The binder covers a patch of strands, loops and short helices on a transthyretin-like family protein from Strongyloidea. Phenylalanine and leucine side chains make part of this surface hydrophobic, and aspartate-rich loops lie alongside. The binder itself is a 79-residue minibinder with two helices.

Target sequence: MFFTILLAGILITFRTTDAGEGTVNVNGCVYCKGRALKNVTVKMYDVDNFIDAFMGKATTDSEGCFFVNGTATDMRDDIDPVINFYHTCDMNIDYGKCLLKSRFFLDSAKTVNTPHPVNFTQIEVTSLPTEKDCVH

Starting design: SEEKQRRLEELGQEYRALRKRVNREMYEIQQAHAQAVANGDGDPNDLAKKYGEKAQKLSEKMDAKLDAIIAEYMEVAAQ

This is the structural model for those sequences.
Amino acid sequence: MFFTILLAGILITFRTTDAGEGTVNVNGCVYCKGRALKNVTVKMYDVDNFIDAFMGKATTDSEGCFFVNGTATDMRDDIDPVINFYHTCDMNIDYGKCLLKSRFFLDSAKTVNTPHPVNFTQIEVTSLPTEKDCVH
Amino acid sequence: SEEKQRRLEELGQEYRALRKRVNREMYEIQQAHAQAVANGDGDPNDLAKKYGEKAQKLSEKMDAKLDAIIAEYMEVAAQ
């Protein structure tokens, strides 16, 4: 019976662990009203109940494009990836450290553990949920 | 207690289910916007405003629900 419990425990443990691990690879290009946003900080997180888990970061190039990747594990469920962009699109006054944080949401069923990077070549930050962020 | 742990697990599952639905609906708004731009379905600035308003309304509606689940989770956990 101990070995049978171990086999059942192994199956349960493998299913839980396997179901919770996810890797995301994204190519994208970021715009403000059609203008490419260079030097934008890009951070990807797995959204959690209390604290988002960091997955990876990138910075947009001179054409506003980036590649970001990361892996996260959730013991209870599949990961819920989101990408944050930290930018100054349409900011009238900048007091140094504060930026706008725009969130680009990913459907885990279509973007996690894909065989090739997913591509989002026309990300317009003025169409994304946005808030002021002084920590980034 | 066993009842406390069961309630905490229920609340955690409710939060994650709602989060997944919000994420998927937001993703769909984002893809619909990208498709409308690609199709030339209007002025790009008008499309950005239209889909930005859709995303903002969804965010406002769902934030209250997500916050309520977290508040109850924290209250039960402190018992």
């Amino acid at each position: 019976m101990f070995f049978t419990i171990l086999l059942a425990g192994i199956l349960i443990t493998f299913r839980t662990t396997d179901a919770g691990e996810g890797t995301v690879n994204v190519n994208g290009c970021v715009y403000c009203k059609g203008r490419a946003l260079k030097n934008v900080t890009v951070k990807m997180y797995d959204v959690d109940n209390f604290i988002d888990a960091f997955m990876g970061k990138a910075t947009t190039d001179s054409e506003g494009c980036f590649f970001v990747n990361g892996t996260a594990t959730d013991m209870r469920d599949d990961i819920d990836p989101v990408i944050n962009f930290y930018h100054t699109c349409d900011m009238n006054i900048d007091y140094g450290k504060c930026l706008l944080k725009s969130r680009f949401f990913l459907d885990s069923a279509k973007t996690v553990n894909t065989p090739h990077p997913v591509n989002f070549t026309q990300i317009e930050v003025t169409s994304l949920p946005t808030e002021k962020d002084c920590v980034h | 207690s066993e009842e406390k742990q069961r309630r905490l697990e229920e609340l955690g599952q409710e939060y994650r289910a709602l989060r997944k639905r919000v994420n998927r609906e937001m993703y769909e708004i984002q893809q619909a916007h990208a498709q409308a731009v690609a199709n030339g379905d209007g002025d790009p600035n008008d499309l950005a405003k239209k889909y930005g308003e859709k995303a903002q309304k969804l965010s406002e509606k769902m934030d209250a629900k997500l916050d309520a689940i977290i508040a109850e989770y924290m209250e039960v956990a402190a018992q």

Every structure and change in binding described here is a computational prediction, not an experimental observation. Each mutant is made from, and compared with, the incumbent, meaning the best design so far. Residues belong to the binder unless marked as the target's.

Q: Lys20 forms salt bridges with target Asp77 and Asp80, while His33 lies against target Glu124 and hydrogen-bonds to target Ser127. What does K20V/H33K do?

A: The mutant scores below the starting design, and the model cannot place it reliably. Losing the histidine ring's fit may be responsible, though the two substitutions cannot be separated.

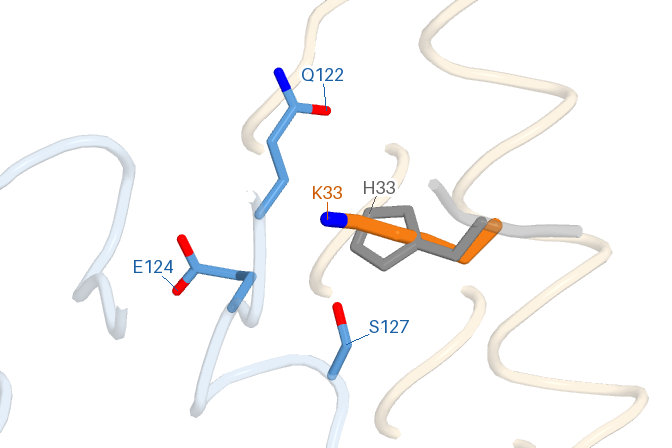
H33K beside target Gln122, Glu124 and Ser127, with the old side chain gray, the new one orange and target residues blue. In every panel, a dashed line is a polar contact in that particular model; the discussion ignores those that don't recur across predictions.

Q: Tyr27 contacts target Leu106, Asp107, Lys110 and Phe120. Gln30 rests on target Phe104, Phe105 and Leu128, hydrogen-bonding to the backbone of target Phe105. How does Y27W/Q30E fare?

A: Predicted affinity decreases, and no clear binding mode emerges. Tryptophan may be too bulky, and glutamate cannot donate a hydrogen bond as glutamine can.

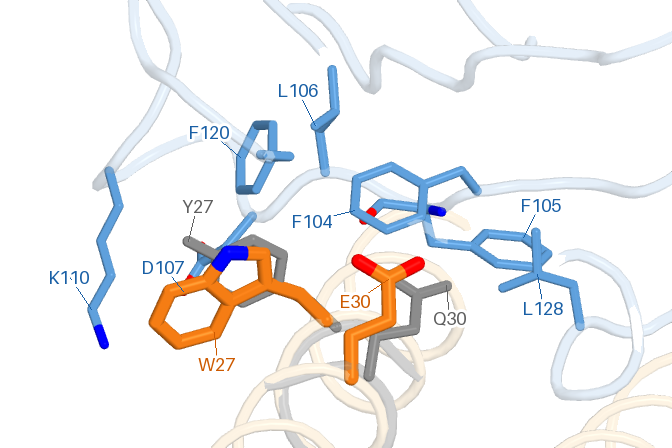
Y27W/Q30E laid onto the earlier pose, near target Phe104, Phe105, Leu106 and Phe120.

Q: Arg16 leans on target Asp77, and Gln31 grazes target Phe120. What follows from R16D/Q31F?

A: This mutant is less likely to bind, by the model, and its placement is uncertain. The target's acidic loop plausibly repels the new aspartate.

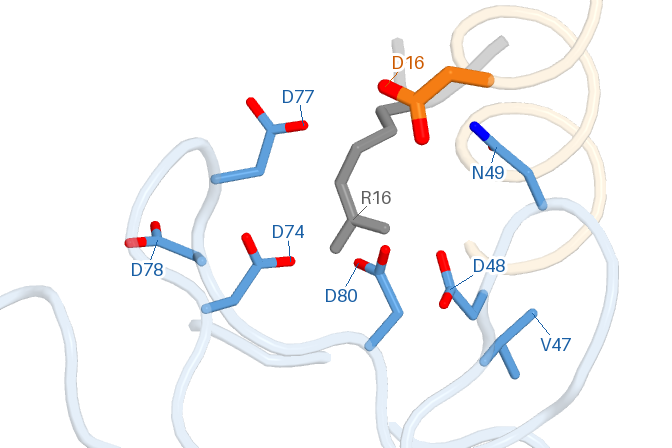
R16D among target Asp48, Asp77, Asp78 and Asp80.

Q: R16V/M74V replaces the same arginine along with Met74, which brushes target Phe50. What happens?

A: It is a poorer predicted binder, with no dependable pose. Since valine is uncharged, the loss of arginine beside the acidic loop may itself matter.

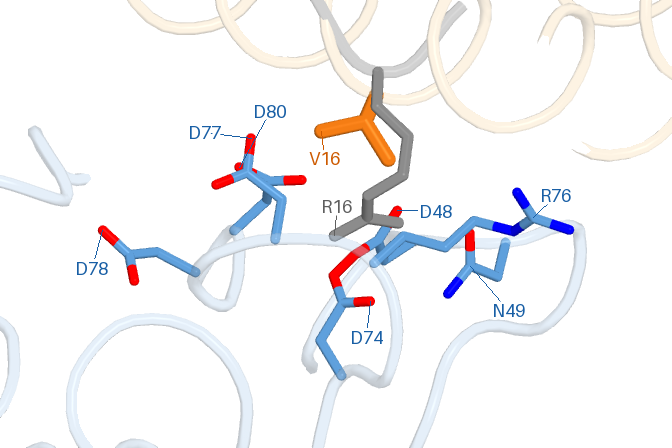
R16V near target Asp48, Arg76 and Asp77.

Q: Arg19 touches target Val47 and Asp80, close to the like charge of target Arg103. Met26 sits on target Phe105 and Pro129. What about R19T/M26Y?

A: The mutant is predicted to bind more weakly and finds no convincing position. Threonine may be too short, and a rigid ring may fit less readily than flexible methionine.

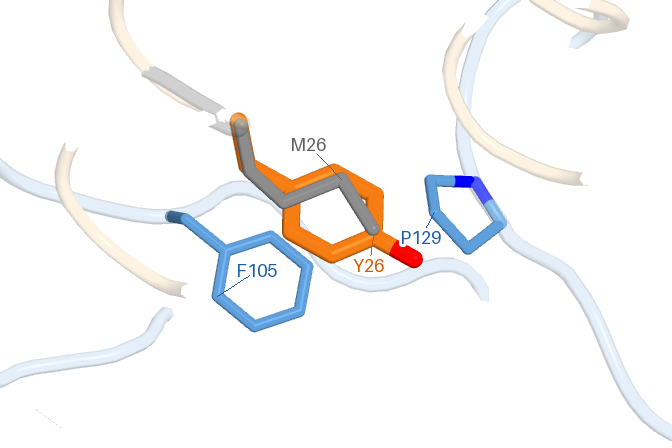
M26Y laid onto the earlier pose, with target Phe105 and Pro129.

Q: M26E/Y27Q changes the neighbors that cover target Phe105, Leu106, Phe120 and Pro129. How does it compare?

A: It scores below the incumbent, with no trustworthy complex to inspect. Polar side chains probably suit this hydrophobic patch poorly.

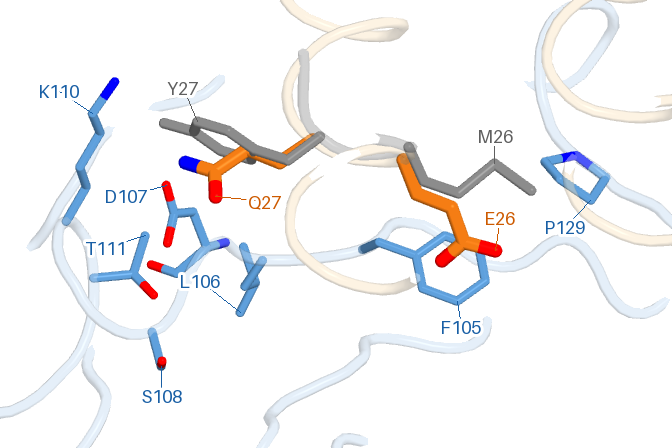
M26E/Y27Q laid onto the earlier pose, near target Phe105, Leu106, Asp107 and Pro129.

Q: Gly12 skims target Asn49, and Tyr15 rests against it. What is the effect of G12S/Y15I?

A: Predicted affinity decreases, leaving the pose in doubt. Isoleucine may lack the reach and flat face of the tyrosine.

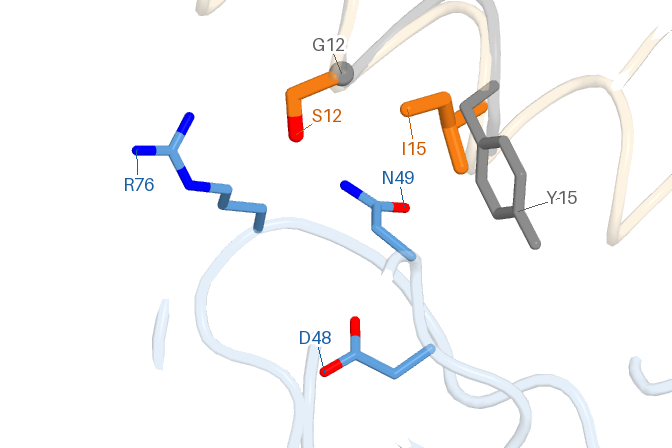
G12S/Y15I laid onto the earlier pose, near target Asp48, Asn49 and Arg76.

Q: Gln31 only just reaches target Phe120, as Ala48 does target Glu124, Thr126 and Ser127. Where does Q31N/A48L land?

A: It is a poorer predicted binder, so the starting design remains the incumbent. The model settles on no firm arrangement, perhaps because leucine crowds the target.

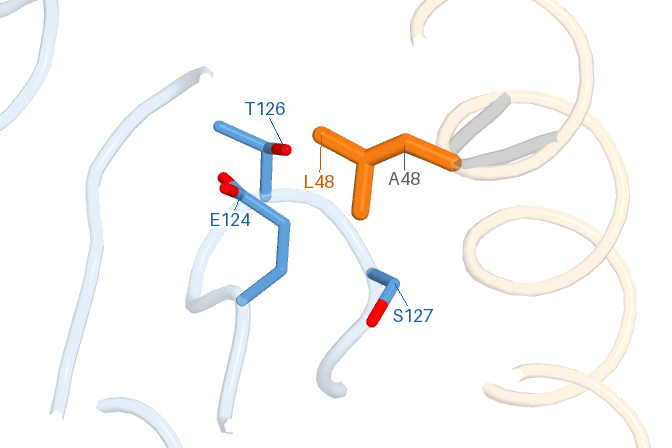
A48L laid onto the earlier pose, beside target Glu124, Thr126 and Ser127.

Q: Tyr27 lies against target Leu106, Asp107, Lys110 and Phe120, whereas Ser59 has no lasting target contact. What does Y27F/S59E do?

A: The mutant scores far above the incumbent and replaces it. Phe27 keeps most of the tyrosine's partners, trading target Lys110 for target Thr111. Glu59 forms a salt bridge with target Arg103 and touches target Pro129, while Asn23 gains a hydrogen bond to the backbone of target Pro81. The new negative charge may ease the repulsion between Arg19 and target Arg103, but neither substitution can be credited alone.

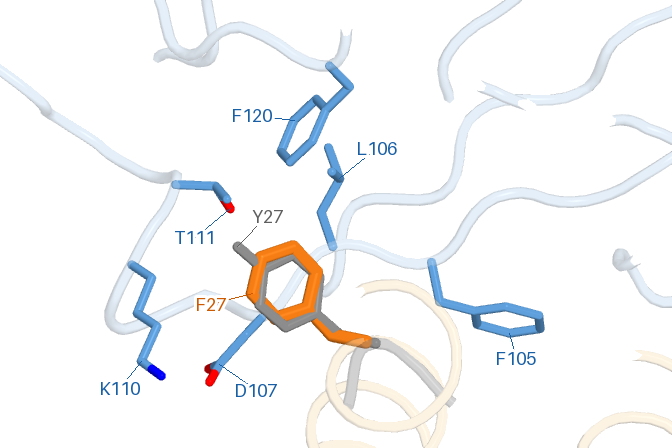
Y27F among target Leu106, Asp107, Lys110, Thr111 and Phe120.

Q: Phe27 and Gln30 cover the hydrophobic patch, Gly52 grazes target Thr126 and Ser127, and Ile70 contacts target Asn49 and Phe50. How does F27T/Q30F/G52T/I70Q fare?

A: It is far less likely to bind, by the model. The binder adopts a different pose, with Thr27 hydrogen-bonded to target Lys132 and Phe30 against target Asp94 and Tyr95. The move suggests that its original anchors are lost.

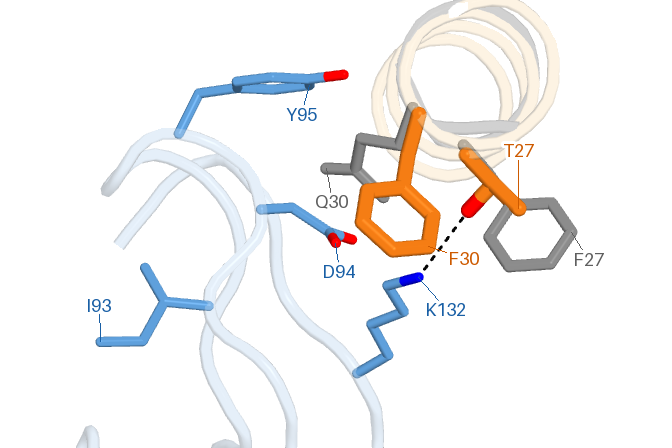
F27T/Q30F near target Asp94, Tyr95 and Lys132, with the old binder laid onto the new pose.

Q: Neither Gly12 nor Asp63 consistently touches the target in the incumbent. What comes of G12R/D63N?

A: Predicted affinity increases, and both substitutions are kept. Arg12 brushes target Phe50, while Asn63 makes no regular contact. Tyr15 now meets target Phe50 and Arg19 hydrogen-bonds to the backbone of target Val47, though some nearby contacts disappear. The more positive overall charge may suit the acidic loops.

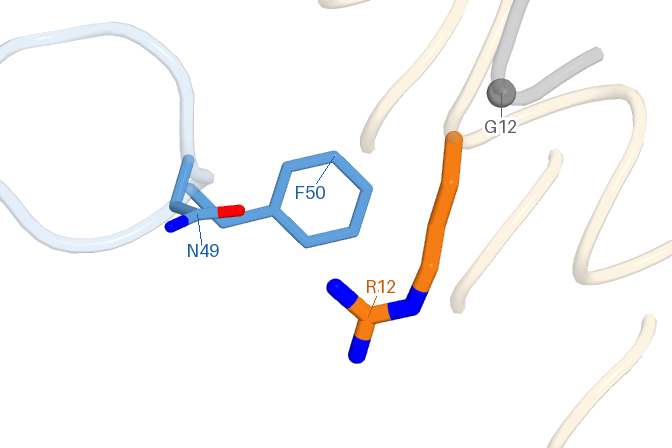
G12R beside target Asn49 and Phe50.

Q: Arg12 skims target Phe50, Phe27 and Gln30 sit on the hydrophobic patch, and Glu59 pairs with target Arg103. What about R12L/F27I/Q30Y/E59K?

A: This mutant is a far poorer predicted binder and cannot be positioned with confidence. Lysine probably repels target Arg103, and both the ring at 27 and the amide at 30 are gone.

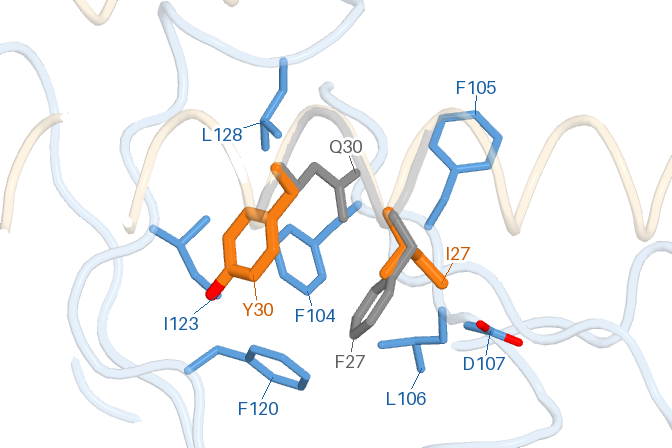
F27I/Q30Y laid onto the earlier pose, near target Phe104, Phe105, Phe120 and Leu128.

Q: Ser1, in a loop, has no regular target partner, and Val22 lies on target Phe105. How does S1D/V22Q compare?

A: It scores about level with the incumbent, which stays. Asp1 finds no partner either, and Gln22 still touches target Phe105, suggesting that either side chain can supply this contact.

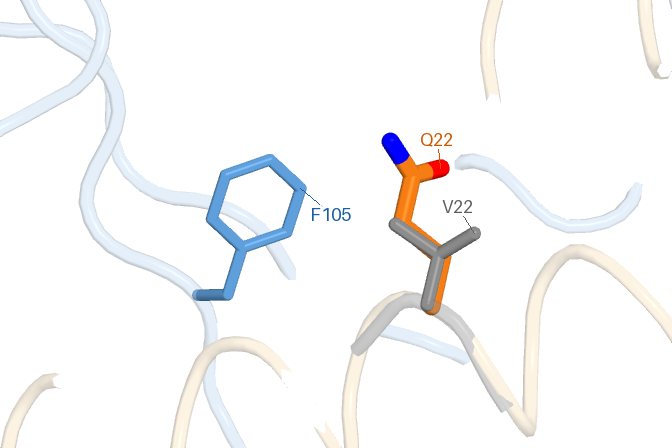
V22Q beside target Phe105.

Q: Asn23 hydrogen-bonds to the backbone of target Pro81 and Leu106, and His33 to target Ser127. What does N23D/H33F do?

A: Predicted affinity decreases sharply. Asp23 loses those bonds and sits near the like charge of target Asp80. Phe33 still contacts target Glu124 and Ser127, but without the hydrogen bond. Similar shape apparently cannot replace the polar chemistry at one or both sites.

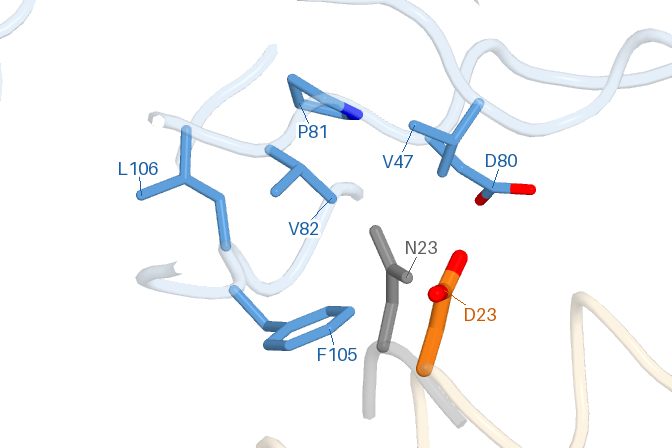
N23D among target Asp80, Pro81, Phe105 and Leu106.

Q: Val22 contacts target Phe105, Asn45 grazes target Lys33, and Asp43 and Lys65 make no consistent target contact. What follows from V22Q/D43E/N45D/K65M?

A: The mutant is predicted to bind more tightly and becomes the incumbent. Lys20 gains a salt bridge with target Asp78, and Asn23 settles against target Asp80 and Phe105. Asp45 may be attracted to target Lys33, but contacts at the substituted positions are unchanged and do not explain the gain.

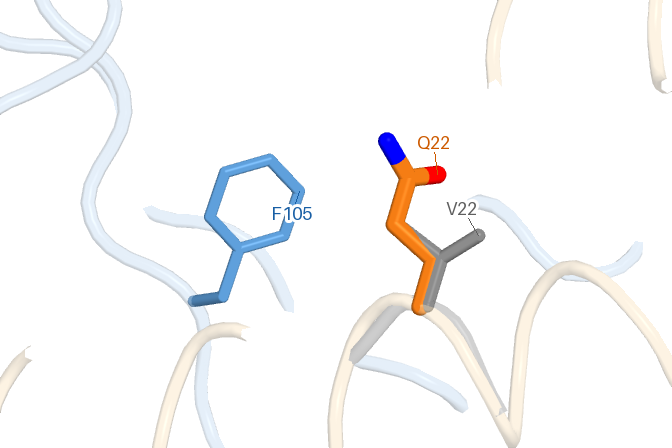
V22Q with target Phe105.

Q: Gln31 lightly touches target Phe120, as Asp45 does target Lys33. How does Q31E/D45L fare?

A: It scores far below the incumbent. Glu31 just reaches target Lys110, and Leu45 rests on target Lys33. Lys20 loses its bridge to target Asp78, and Asn23 its bond to target Leu106, so the altered charges may shift the first helix.

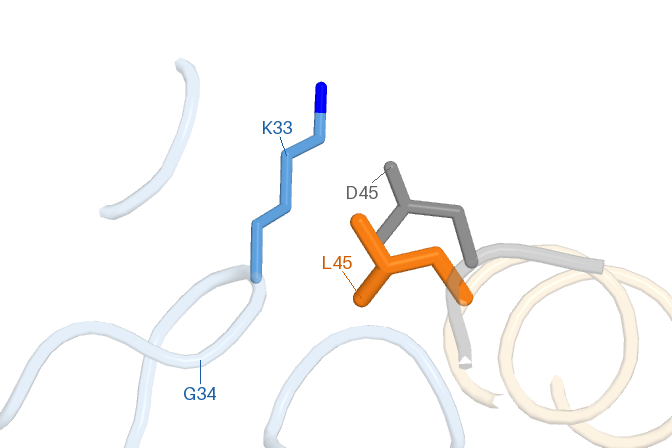
D45L beside target Lys33 and Gly34.

Q: Ala48 skims target Glu124, Thr126 and Ser127, while Glu59 engages target Arg103 and Pro129. What is the effect of A48L/E59P?

A: The mutant is much less likely to bind, by the model, and has no reliable pose. Proline cannot form the salt bridge and probably distorts the second helix, and leucine may again be too large.

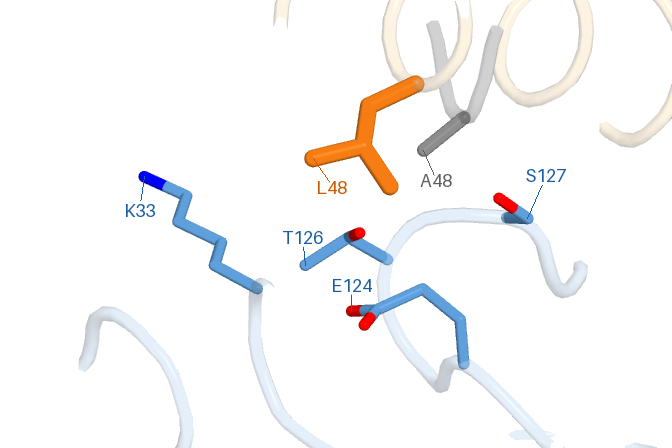
A48L near target Lys33, Glu124, Thr126 and Ser127.

Q: Gln30 hydrogen-bonds to the backbone of target Phe105, and Gly52 brushes target Thr126 and Ser127. What happens with Q30F/G52Y?

A: It is predicted to bind far more weakly, with its placement unresolved. A phenylalanine side chain cannot make that bond, and tyrosine may not fit where glycine sits.

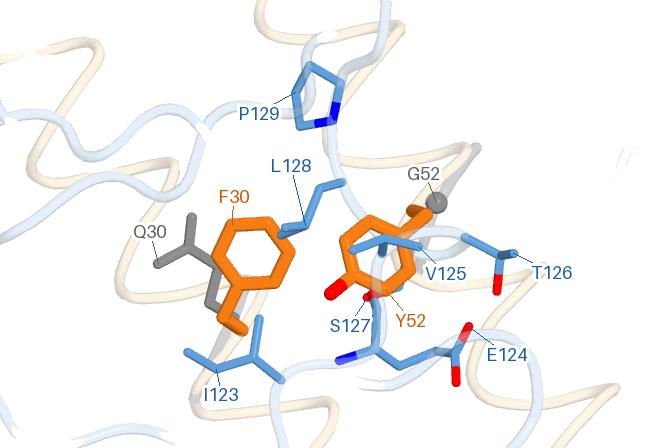
Q30F/G52Y laid onto the earlier pose, near target Thr126, Ser127 and Leu128.

Q: Lys20 forms salt bridges with target Asp78 and Asp80, and Ile70 lies against target Phe50. Where does K20G/I70Y land?

A: Predicted affinity is about the same, and the incumbent stays. Gly20 hardly reaches target Asp80, while Tyr70 keeps the contact with target Phe50. Arg16 gains a salt bridge with target Asp77, which may compensate for the missing lysine.

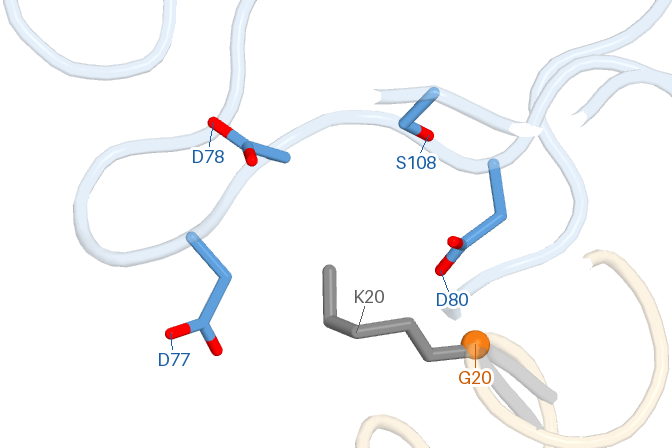
K20G near target Asp77, Asp78 and Asp80.

The best design overall carries G12R/V22Q/Y27F/D43E/N45D/S59E/D63N/K65M. It is a far better predicted binder than the start, and the model is confident of its interface.

Final design: SEEKQRRLEELRQEYRALRKRQNREMFEIQQAHAQAVANGDGEPDDLAKKYGEKAQKLEEKMNAMLDAIIAEYMEVAAQ

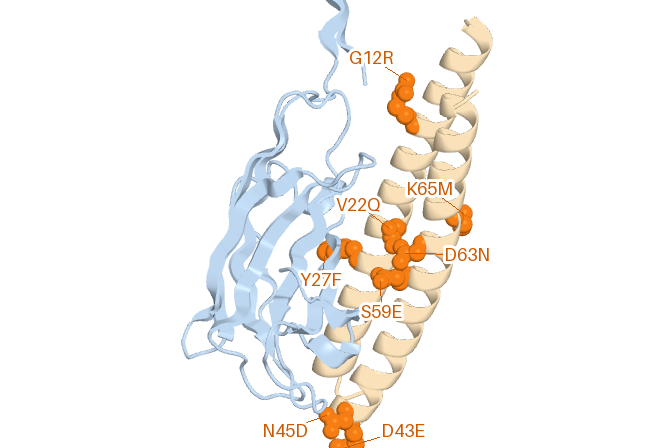
The final complex, with the target pale blue, the binder pale orange and side chains that differ from the start as orange spheres.

The predictions favor a first helix that lays Met26 and Phe27 on the hydrophobic patch around target Phe105, Leu106, Phe120 and Pro129. Neutral amides, Asn23 and Gln30, flank them and hydrogen-bond to the target backbone, while His33 bonds to target Ser127. Toward the acidic loops, the model favors an aromatic Tyr15 and positive side chains such as Arg16 and Arg19. On the second helix, it favors Glu59 opposite target Arg103, small residues at 48 and 52, and hydrophobic contact from Ile70 and Tyr73 with target Phe50. Positions 20, 22 and 70 appear to allow some variety.

Because the substitutions come in groups, these preferences are inferences. The predictions argue against acidic residues at 16, 23, 26 or 30, a non-aromatic residue at 27, rings at 30, bulk at 48 or 52, and lysine or proline at 59.